# Minibinder contacts with an IS200/IS605 family transposase

The target is a bacterial IS200/IS605 family transposase.

Target sequence: MIKVLCVMKEKQSLSEVDKTKLYHVVFPTYGRLPLLVNPEQQQYVCTIVEEMIRFHTINISAYKVLTDHVHLLVKKEPGQSLPYIVKIVKGRTTHYFFQKYSDFKIDVGRSRLWAKGYHYTEIESERQLHVTTQYIKNNFDKYKNCK

Starting binder: MYNEKILELFEEALEAIEESDSPGVVIADFRHAVNLVALKQAKEGEGTLKEFFDKLWMEDEDEFDKYKTPTKKQAREQVELLKKKFEEYLKKQ

Computed backbone of the complex, before any changes:
Amino acid sequence: MIKVLCVMKEKQSLSEVDKTKLYHVVFPTYGRLPLLVNPEQQQYVCTIVEEMIRFHTINISAYKVLTDHVHLLVKKEPGQSLPYIVKIVKGRTTHYFFQKYSDFKIDVGRSRLWAKGYHYTEIESERQLHVTTQYIKNNFDKYKNCK
Amino acid sequence: MYNEKILELFEEALEAIEESDSPGVVIADFRHAVNLVALKQAKEGEGTLKEFFDKLWMEDEDEFDKYKTPTKKQAREQVELLKKKFEEYLKKQ
């Protein structure tokens, strides 16, 4: 029996090891409508996301749920898929939201909580990470002028 | 008063796109700001901004979600198209 050579890889420098990647993700509500104007309903979405974070279902370091869209700061580990992480967040929030709000009135074209797509930006520096984190946590105050 | 605030939001969005690493995020936040203005008008009893923007947002959903990472040019063109449609709405007021 020849020895297993699974460790025959030449030594790699740490600079070429796979790295965790960070993404700023946004996705809107279905139809981009302000579906979450009810504060209790909006907060319940937050509760579902917090449970996913607490039980390590997903790795999110910052998030914001608004009346018509969501921001996520996603930490993607090597081997994970960003589309799959987004699918899990959308799927779990939709499932528990409609379980609790089963009489939420939705037309045929509005039978979903979220739109089918999302936008993202890879975060490639510490400066960009800081700016993005602050943007998610605080920047929506600049749009409060509409009050 | 609300119409002028919406025009200001369009200009702020176009300016923010040119300075942003995340043009898709700018569009999402712009829509949110517009929705807040439209909701405020609707709560005060009279006006049609909410009806107009609800319809505008639902038009051509595939066009709005066409790019996961839109370029600044793509985002600018989308906001300018929306602004043109809003200006047409204003002419009918």

All structures here are computed, and each effect is judged from a predicted interface rather than measured.

## Helix 2 and the target's histidines

The binder mutant V25->I + L39->V + K40->N + P70->I comes out far behind the starting design in the prediction. In the parent, V25 of helix 2 rests against the target's H24, V26 and Y135, while L39 meets the target's P34 and the loop residue P70 lies on its H119. K40 only grazes the target's C-terminus. The mutant has no reliable placement on the target. Isoleucine may crowd position 25, but the swaps cannot be judged separately.

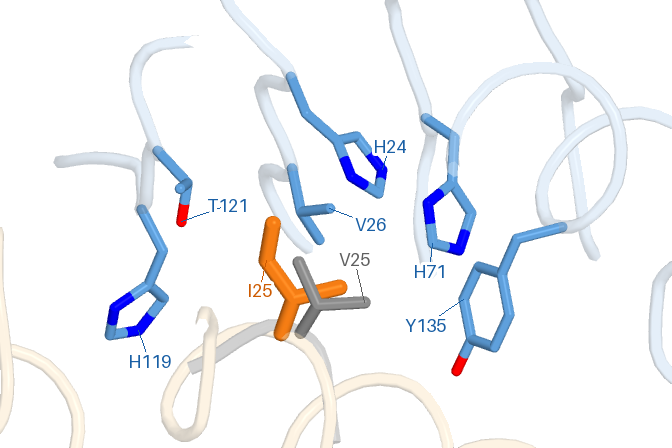
V25->I near the target's H24, V26 and Y135, with the old side chain in gray, the new one in orange and target residues in blue. These views use one predicted model apiece and draw its polar contacts as dashes; the discussion ignores those that don't recur across predictions.

N35->F is predicted to weaken binding greatly. The parent's N35, on helix 2, touches the target's P34 and hydrogen bonds to its D68. Phenylalanine cannot make that bond and brings a large ring up to a carboxylate, which may be why no convincing complex emerges.

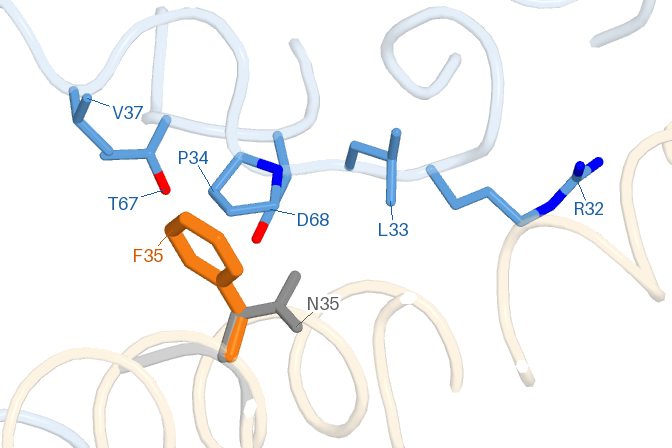
N35->F laid onto the parent's pose, beside the target's R32, P34 and D68.

For V25->R, the predicted effect is strongly negative. A compact hydrophobic contact with the target's H24, V26 and Y135 would have to accommodate a long, charged side chain. The binder's position becomes uncertain, and the likely reason is too little room, compounded by the cost of burying a charge.

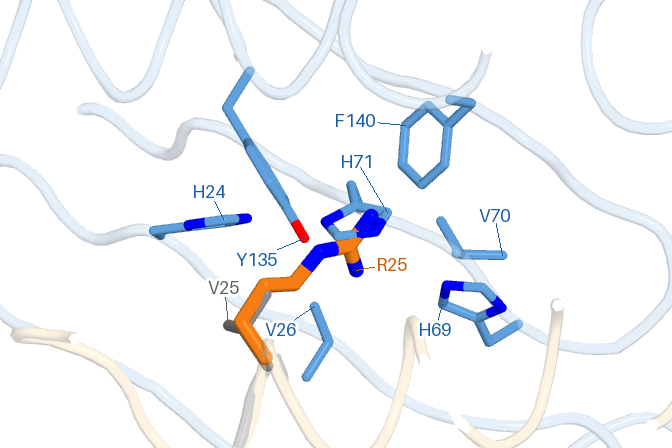
V25->R laid onto the parent's pose, among the target's H24, V26, H71 and Y135.

H32->E is computed to be unfavorable. The binder's H32, midway along helix 2, nestles against the target's L66, D68 and H69 and hydrogen bonds to T67 and D68. Glutamate keeps the packing and still bonds to T67, including its backbone. However, the bond to D68 gives way to a close approach of like charges, and that repulsion probably accounts for the loss.

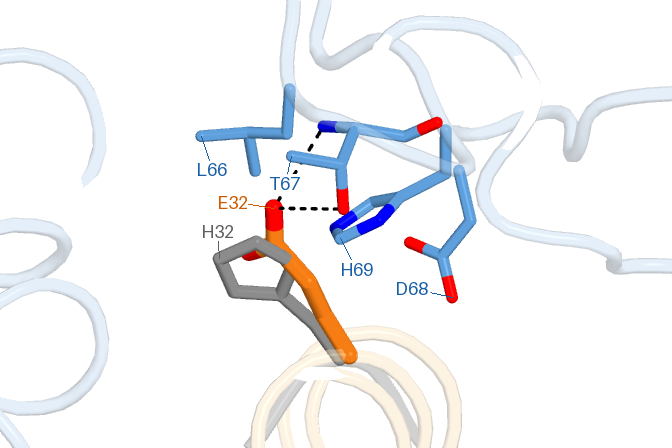
H32->E beside the target's L66, T67, D68 and H69.

## The loops and helices around the central contacts

S22->A + D29->P + L39->K + D62->L is predicted to impair binding severely, and the mutant finds no dependable pose. The parent's D29 hydrogen bonds to the target's H69, H71 and Y135. Proline would erase that network and strain helix 2, making it the natural suspect, though it is not tested alone. The mutant also removes the hydroxyl that links S22 to the target's T121 and puts a charge where L39 meets P34. The binder's D62 has only a marginal contact, with the target's K116.

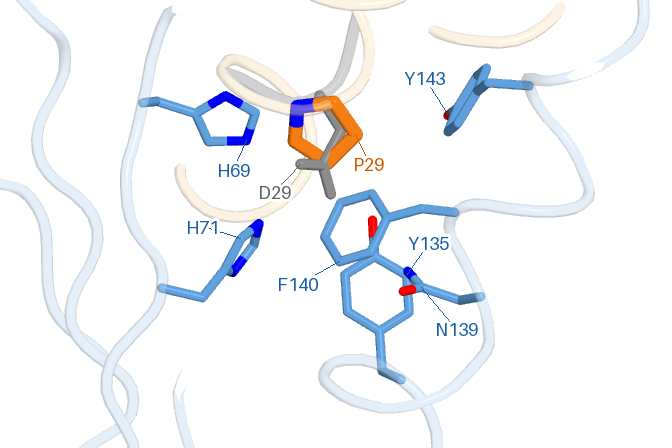
D29->P laid onto the parent's pose, near the target's H69, H71 and Y135.

With S22->A + R31->L + D65->S + K68->P, the design falls far behind in the prediction and again cannot be placed with confidence. In the parent, K68 lies in the loop after helix 3, touching the target's Y118 and Y120 and pairing with the backbone of Y120. Proline lacks an amide hydrogen and restricts the backbone, so it could disrupt that pairing. S22 also loses its hydroxyl, and D65 loses the charge behind its salt bridge to the target's R32. Any relief from removing the binder's R31, which sits close to that same arginine, is hidden in the combination.

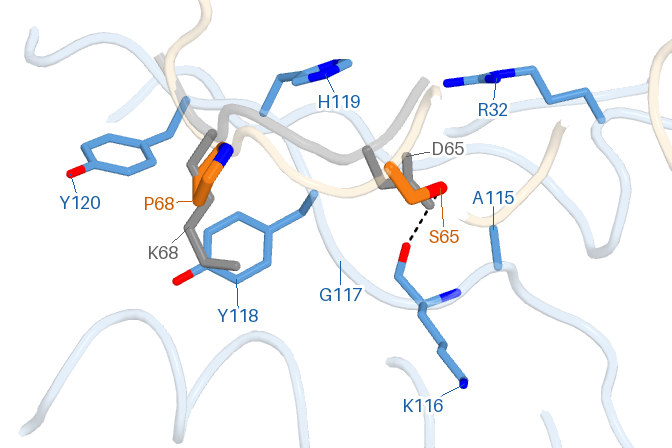
K68->P + D65->S near the target's R32, Y118, H119 and Y120.

L9->D is predicted to improve binding. Leucine on helix 1 leans on the target's Y143, whereas aspartate gives up that contact and just reaches its K142. An acid may suit the neighborhood of this lysine, but no salt bridge appears, so the contacts do not really explain the gain. This mutant becomes the parent.

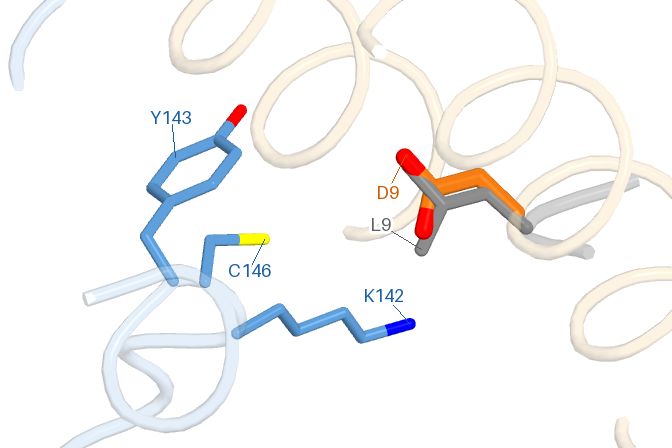
L9->D near the target's K142, Y143 and C146.

The computed effect of H32->E + L36->K + M58->D + K68->G is very unfavorable, with no trustworthy pose. H32->E is already costly alone. Here charges also replace L36, which now lies against the target's Y143, and M58 of helix 3, which covers its Y30, G31 and L33. Glycine at 68 removes the side chain that meets the target's Y118 and Y120. Any of these could contribute.

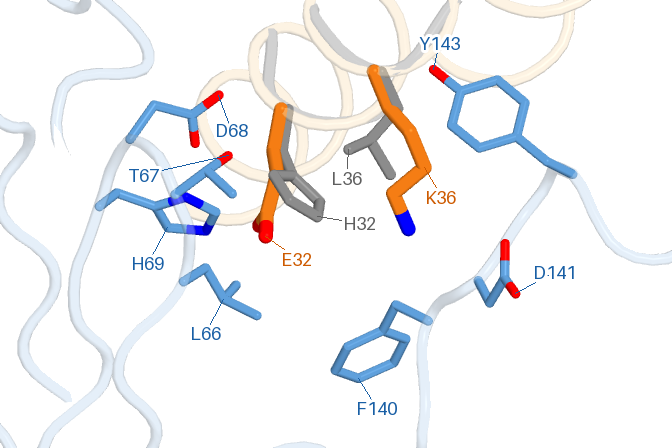
H32->E + L36->K laid onto the parent's pose, near the target's T67, D68, H69 and Y143.

K68->A comes out behind in the prediction. Alanine preserves the backbone pairing and side-chain contact with the target's Y120 but no longer reaches Y118. Elsewhere, the binder's M58 loses touch with the target's Y30. In this parent, the long lysine side chain seems to add useful packing against the tyrosine rings.

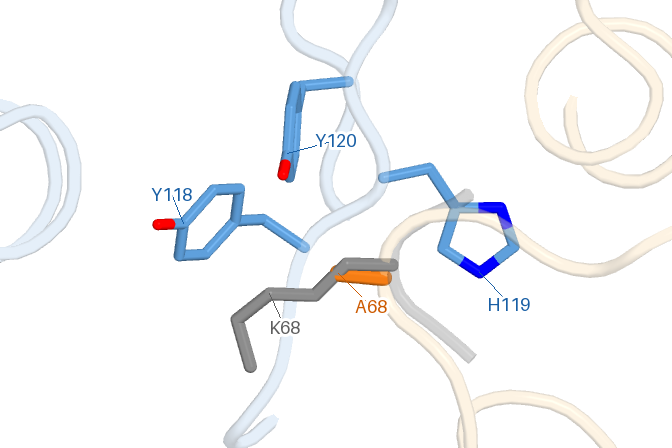
K68->A beside the target's Y118, H119 and Y120.

## Helices 2 and 3 around the target's R32

A33->S + L39->A + E61->G + D65->S is predicted to weaken binding substantially. On helix 2, S33 loses alanine's faint contact with the target's Y143, and A39 loses leucine's hold on P34 and V37. On helix 3, G61 keeps a backbone hydrogen bond to the target's R32 but gives up glutamate's packing there and its salt bridge to R112. S65 trades a salt bridge with R32 and a bond to H119 for hydrogen bonds to R32 and the backbone of K116. The binder's N35 also lets go of the R32 backbone. Lost packing and lost charge pairing plausibly add up.

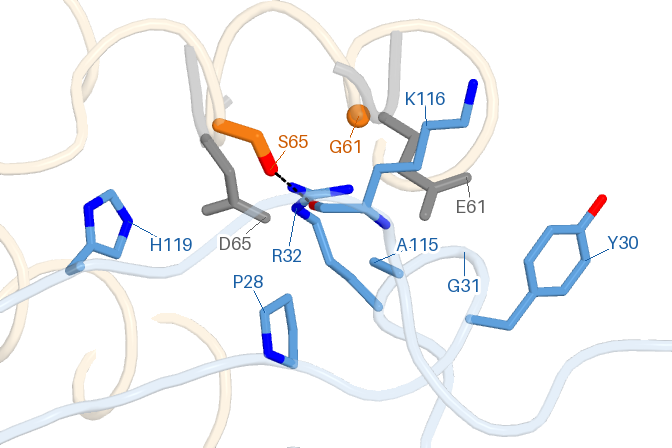
E61->G + D65->S near the target's R32, K116 and H119.

For A28->F + W57->F + M58->D + K68->G, the prediction is strongly negative and leaves the binding mode unresolved. The parent's A28 sits against the target's H69, where a phenyl ring may not fit. W57 lies along the target's R32 and shares a backbone hydrogen bond with it, and phenylalanine would offer that arginine a smaller aromatic face. M58->D and K68->G again remove packing side chains, so no single cause stands out.

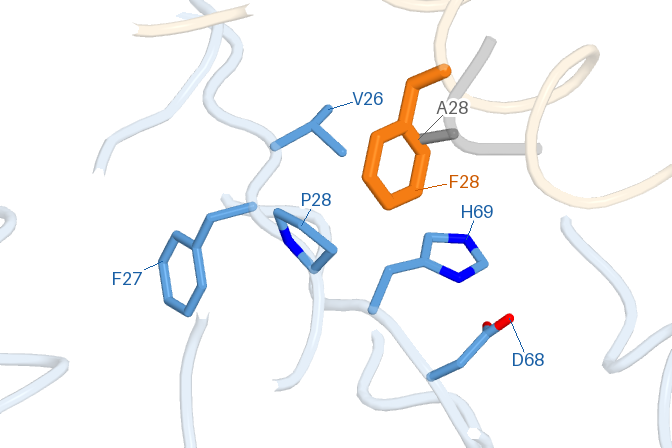
A28->F near the target's V26, P28 and H69.

L36->F + E61->R + D62->Q + F64->Y is computed to be highly unfavorable, and no credible pose is found. The parent's E61 touches the target's R32 and pairs with its R112, so arginine here would face positive neighbors. That is a plausible cause, but the mutant also enlarges L36 against the target's Y143, adds a hydroxyl to F64 against R32 and neutralizes D62 near K116.

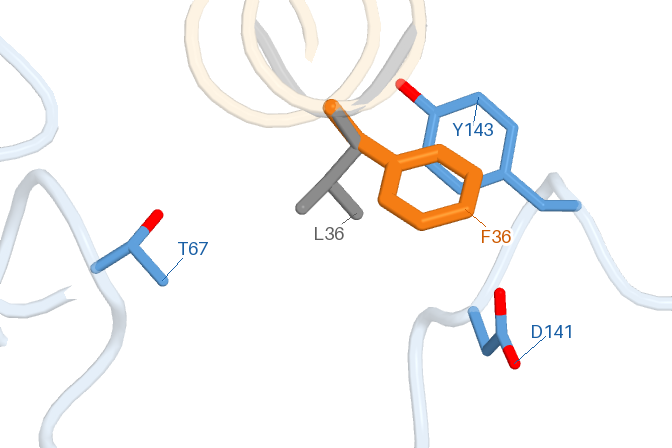
L36->F laid onto the parent's pose, near the target's T67, D141 and Y143.

M58->F is predicted to impair binding sharply. Phenylalanine covers the same target residues as methionine, Y30, G31 and L33, and the binder's G24 and F64 even gain backbone hydrogen bonds to the target's H119. The contacts do not explain the drop. Perhaps a rigid ring follows this loop less well than a flexible chain.

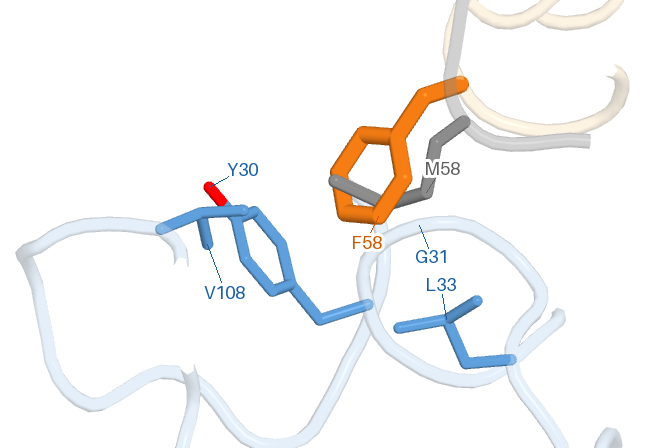
M58->F against the target's Y30, G31 and L33.

V25->A + R31->S + Q41->E + K68->A comes out ahead in the prediction and becomes the parent. A25 only brushes the target's H24, V26 and H71. S31 replaces a like-charge encounter with the target's R32 by a hydrogen bond, while position 41 makes no lasting target contact before or after. A68 keeps the pairing with the target's Y120.

The surroundings shift too. The binder's D60 takes over from D65 in the salt bridge to the target's R32, and G24 and F64 gain backbone bonds to H119, while L39 leaves the target's V37 and E61 stops packing against R32. Since K68->A alone is unfavorable, the benefit presumably comes from the other swaps or from the combination. Less bulk at 25 and less repulsion at 31 are both reasonable candidates.

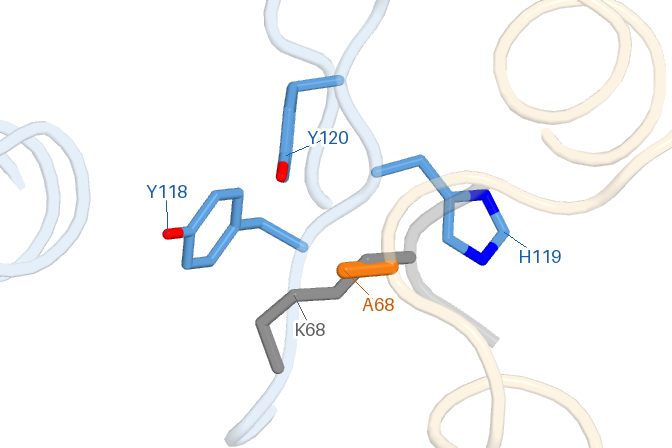
K68->A beside the target's Y118, H119 and Y120.

In this new parent, M58->F again has a strongly negative predicted effect. Methionine now touches the target's Y30 and G31, and phenylalanine extends the contact to L33 and V108. The binder's D21 gains a salt bridge to the target's R127, but S31 loses its bond to R32. That loss cannot explain the same result in the earlier parent, which suggests that the ring itself is a poor fit.

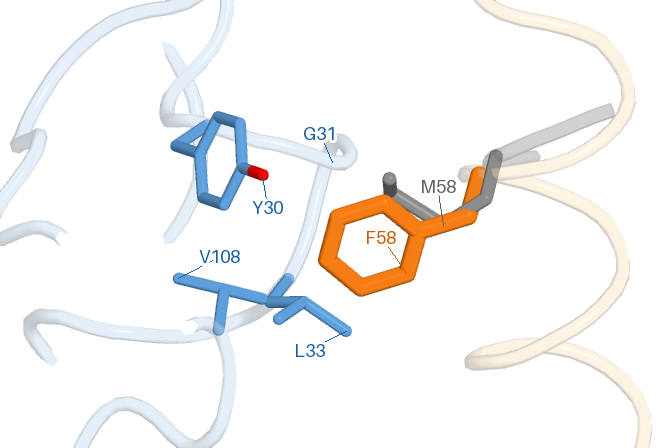
M58->F among the target's Y30, G31, L33 and V108.

## Along the target's strands

T69->A is predicted to strengthen binding. This loop residue rests on the target's Y120 as either threonine or alanine. The gains appear elsewhere: the binder's D21 forms a salt bridge to the target's R127, S22 settles against H24, and H32 picks up L66. A smaller side chain may let the binder seat better, though the local contacts do not show how. The swap is carried forward.

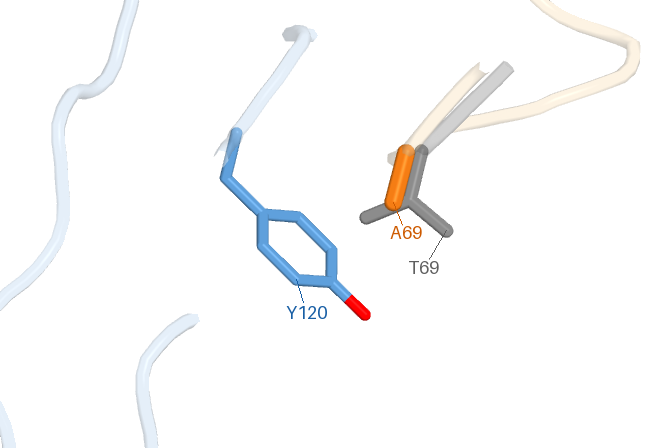
T69->A beside the target's Y120.

A25->T puts the design far behind its parent in the prediction. Alanine only skims the target here, while threonine presses on H24, V26 and Y135 much as the original valine does. The binder's S22 also leaves the target's H24 and returns to T121. Together with the other swaps at 25, this suggests that extra bulk hinders seating on the strands, and a partly buried hydroxyl may add to the cost.

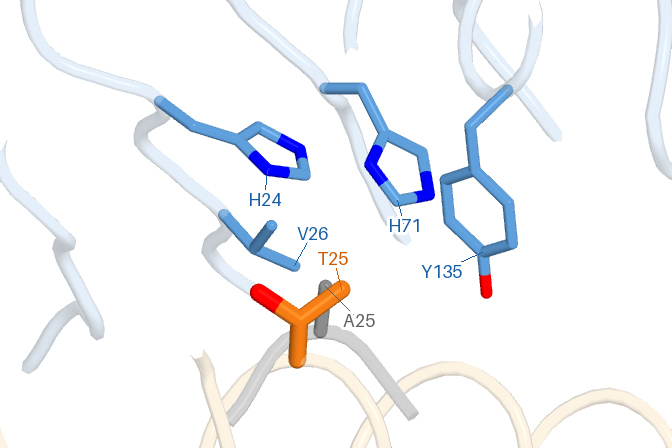
A25->T among the target's H24, V26, H71 and Y135.

## What this target wants from a binder

The best design carries L9->D + V25->A + R31->S + Q41->E + K68->A + T69->A. It comes out far ahead of the start in the prediction, with a confidently modelled interface.

Final binder: MYNEKILEDFEEALEAIEESDSPGAVIADFSHAVNLVALKEAKEGEGTLKEFFDKLWMEDEDEFDKYAAPTKKQAREQVELLKKKFEEYLKKQ

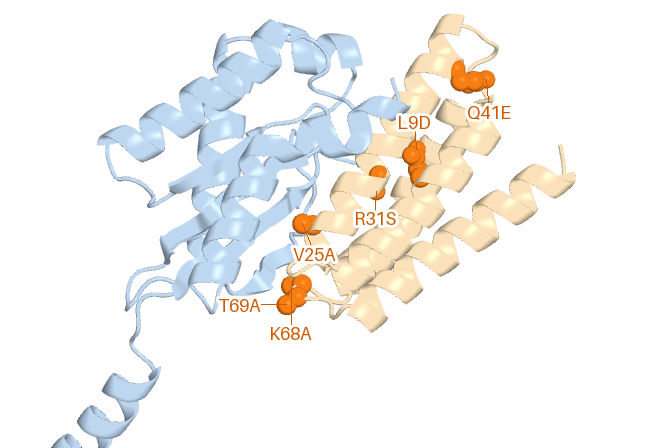
The whole final complex, with the target in pale blue, the binder in pale orange and side chains that differ from the start as orange spheres.

The predictions favor a helix 2 with precisely placed polar groups. The binder's D29 hydrogen bonds to the target's H69, H71, Y135 and N139, although its importance is not isolated. H32 and N35 both bond to the target's D68, and an acid at 32 or a phenyl ring at 35 is computed to be unfavorable. Position 25 appears best kept small, avoiding arginine and threonine. The best design also keeps alanine at 28 and leucines at 36 and 39, against the target's H69, C146 and P34 respectively.

Around the target's R32, the favored arrangement has W57 and F64 for packing, D60 for charge pairing and a neutral serine at 31. Nearby positive charges look unhelpful, though that evidence comes from combined swaps. At 58, the predictions clearly prefer methionine to phenylalanine.

The binder's loop from 67 to 70 follows the target's H119 and Y120, held by backbone hydrogen bonds that proline or glycine at 68 may disturb. Alanine is favored at 69, but at 68 it has come out ahead only alongside other swaps. At the edges, aspartate is preferred to leucine at 9, and D21 pairs with the target's R127. Overall, the predictions favor small side chains against the target's strands and matched polar partners, while added bulk can be costly even when it makes more contact.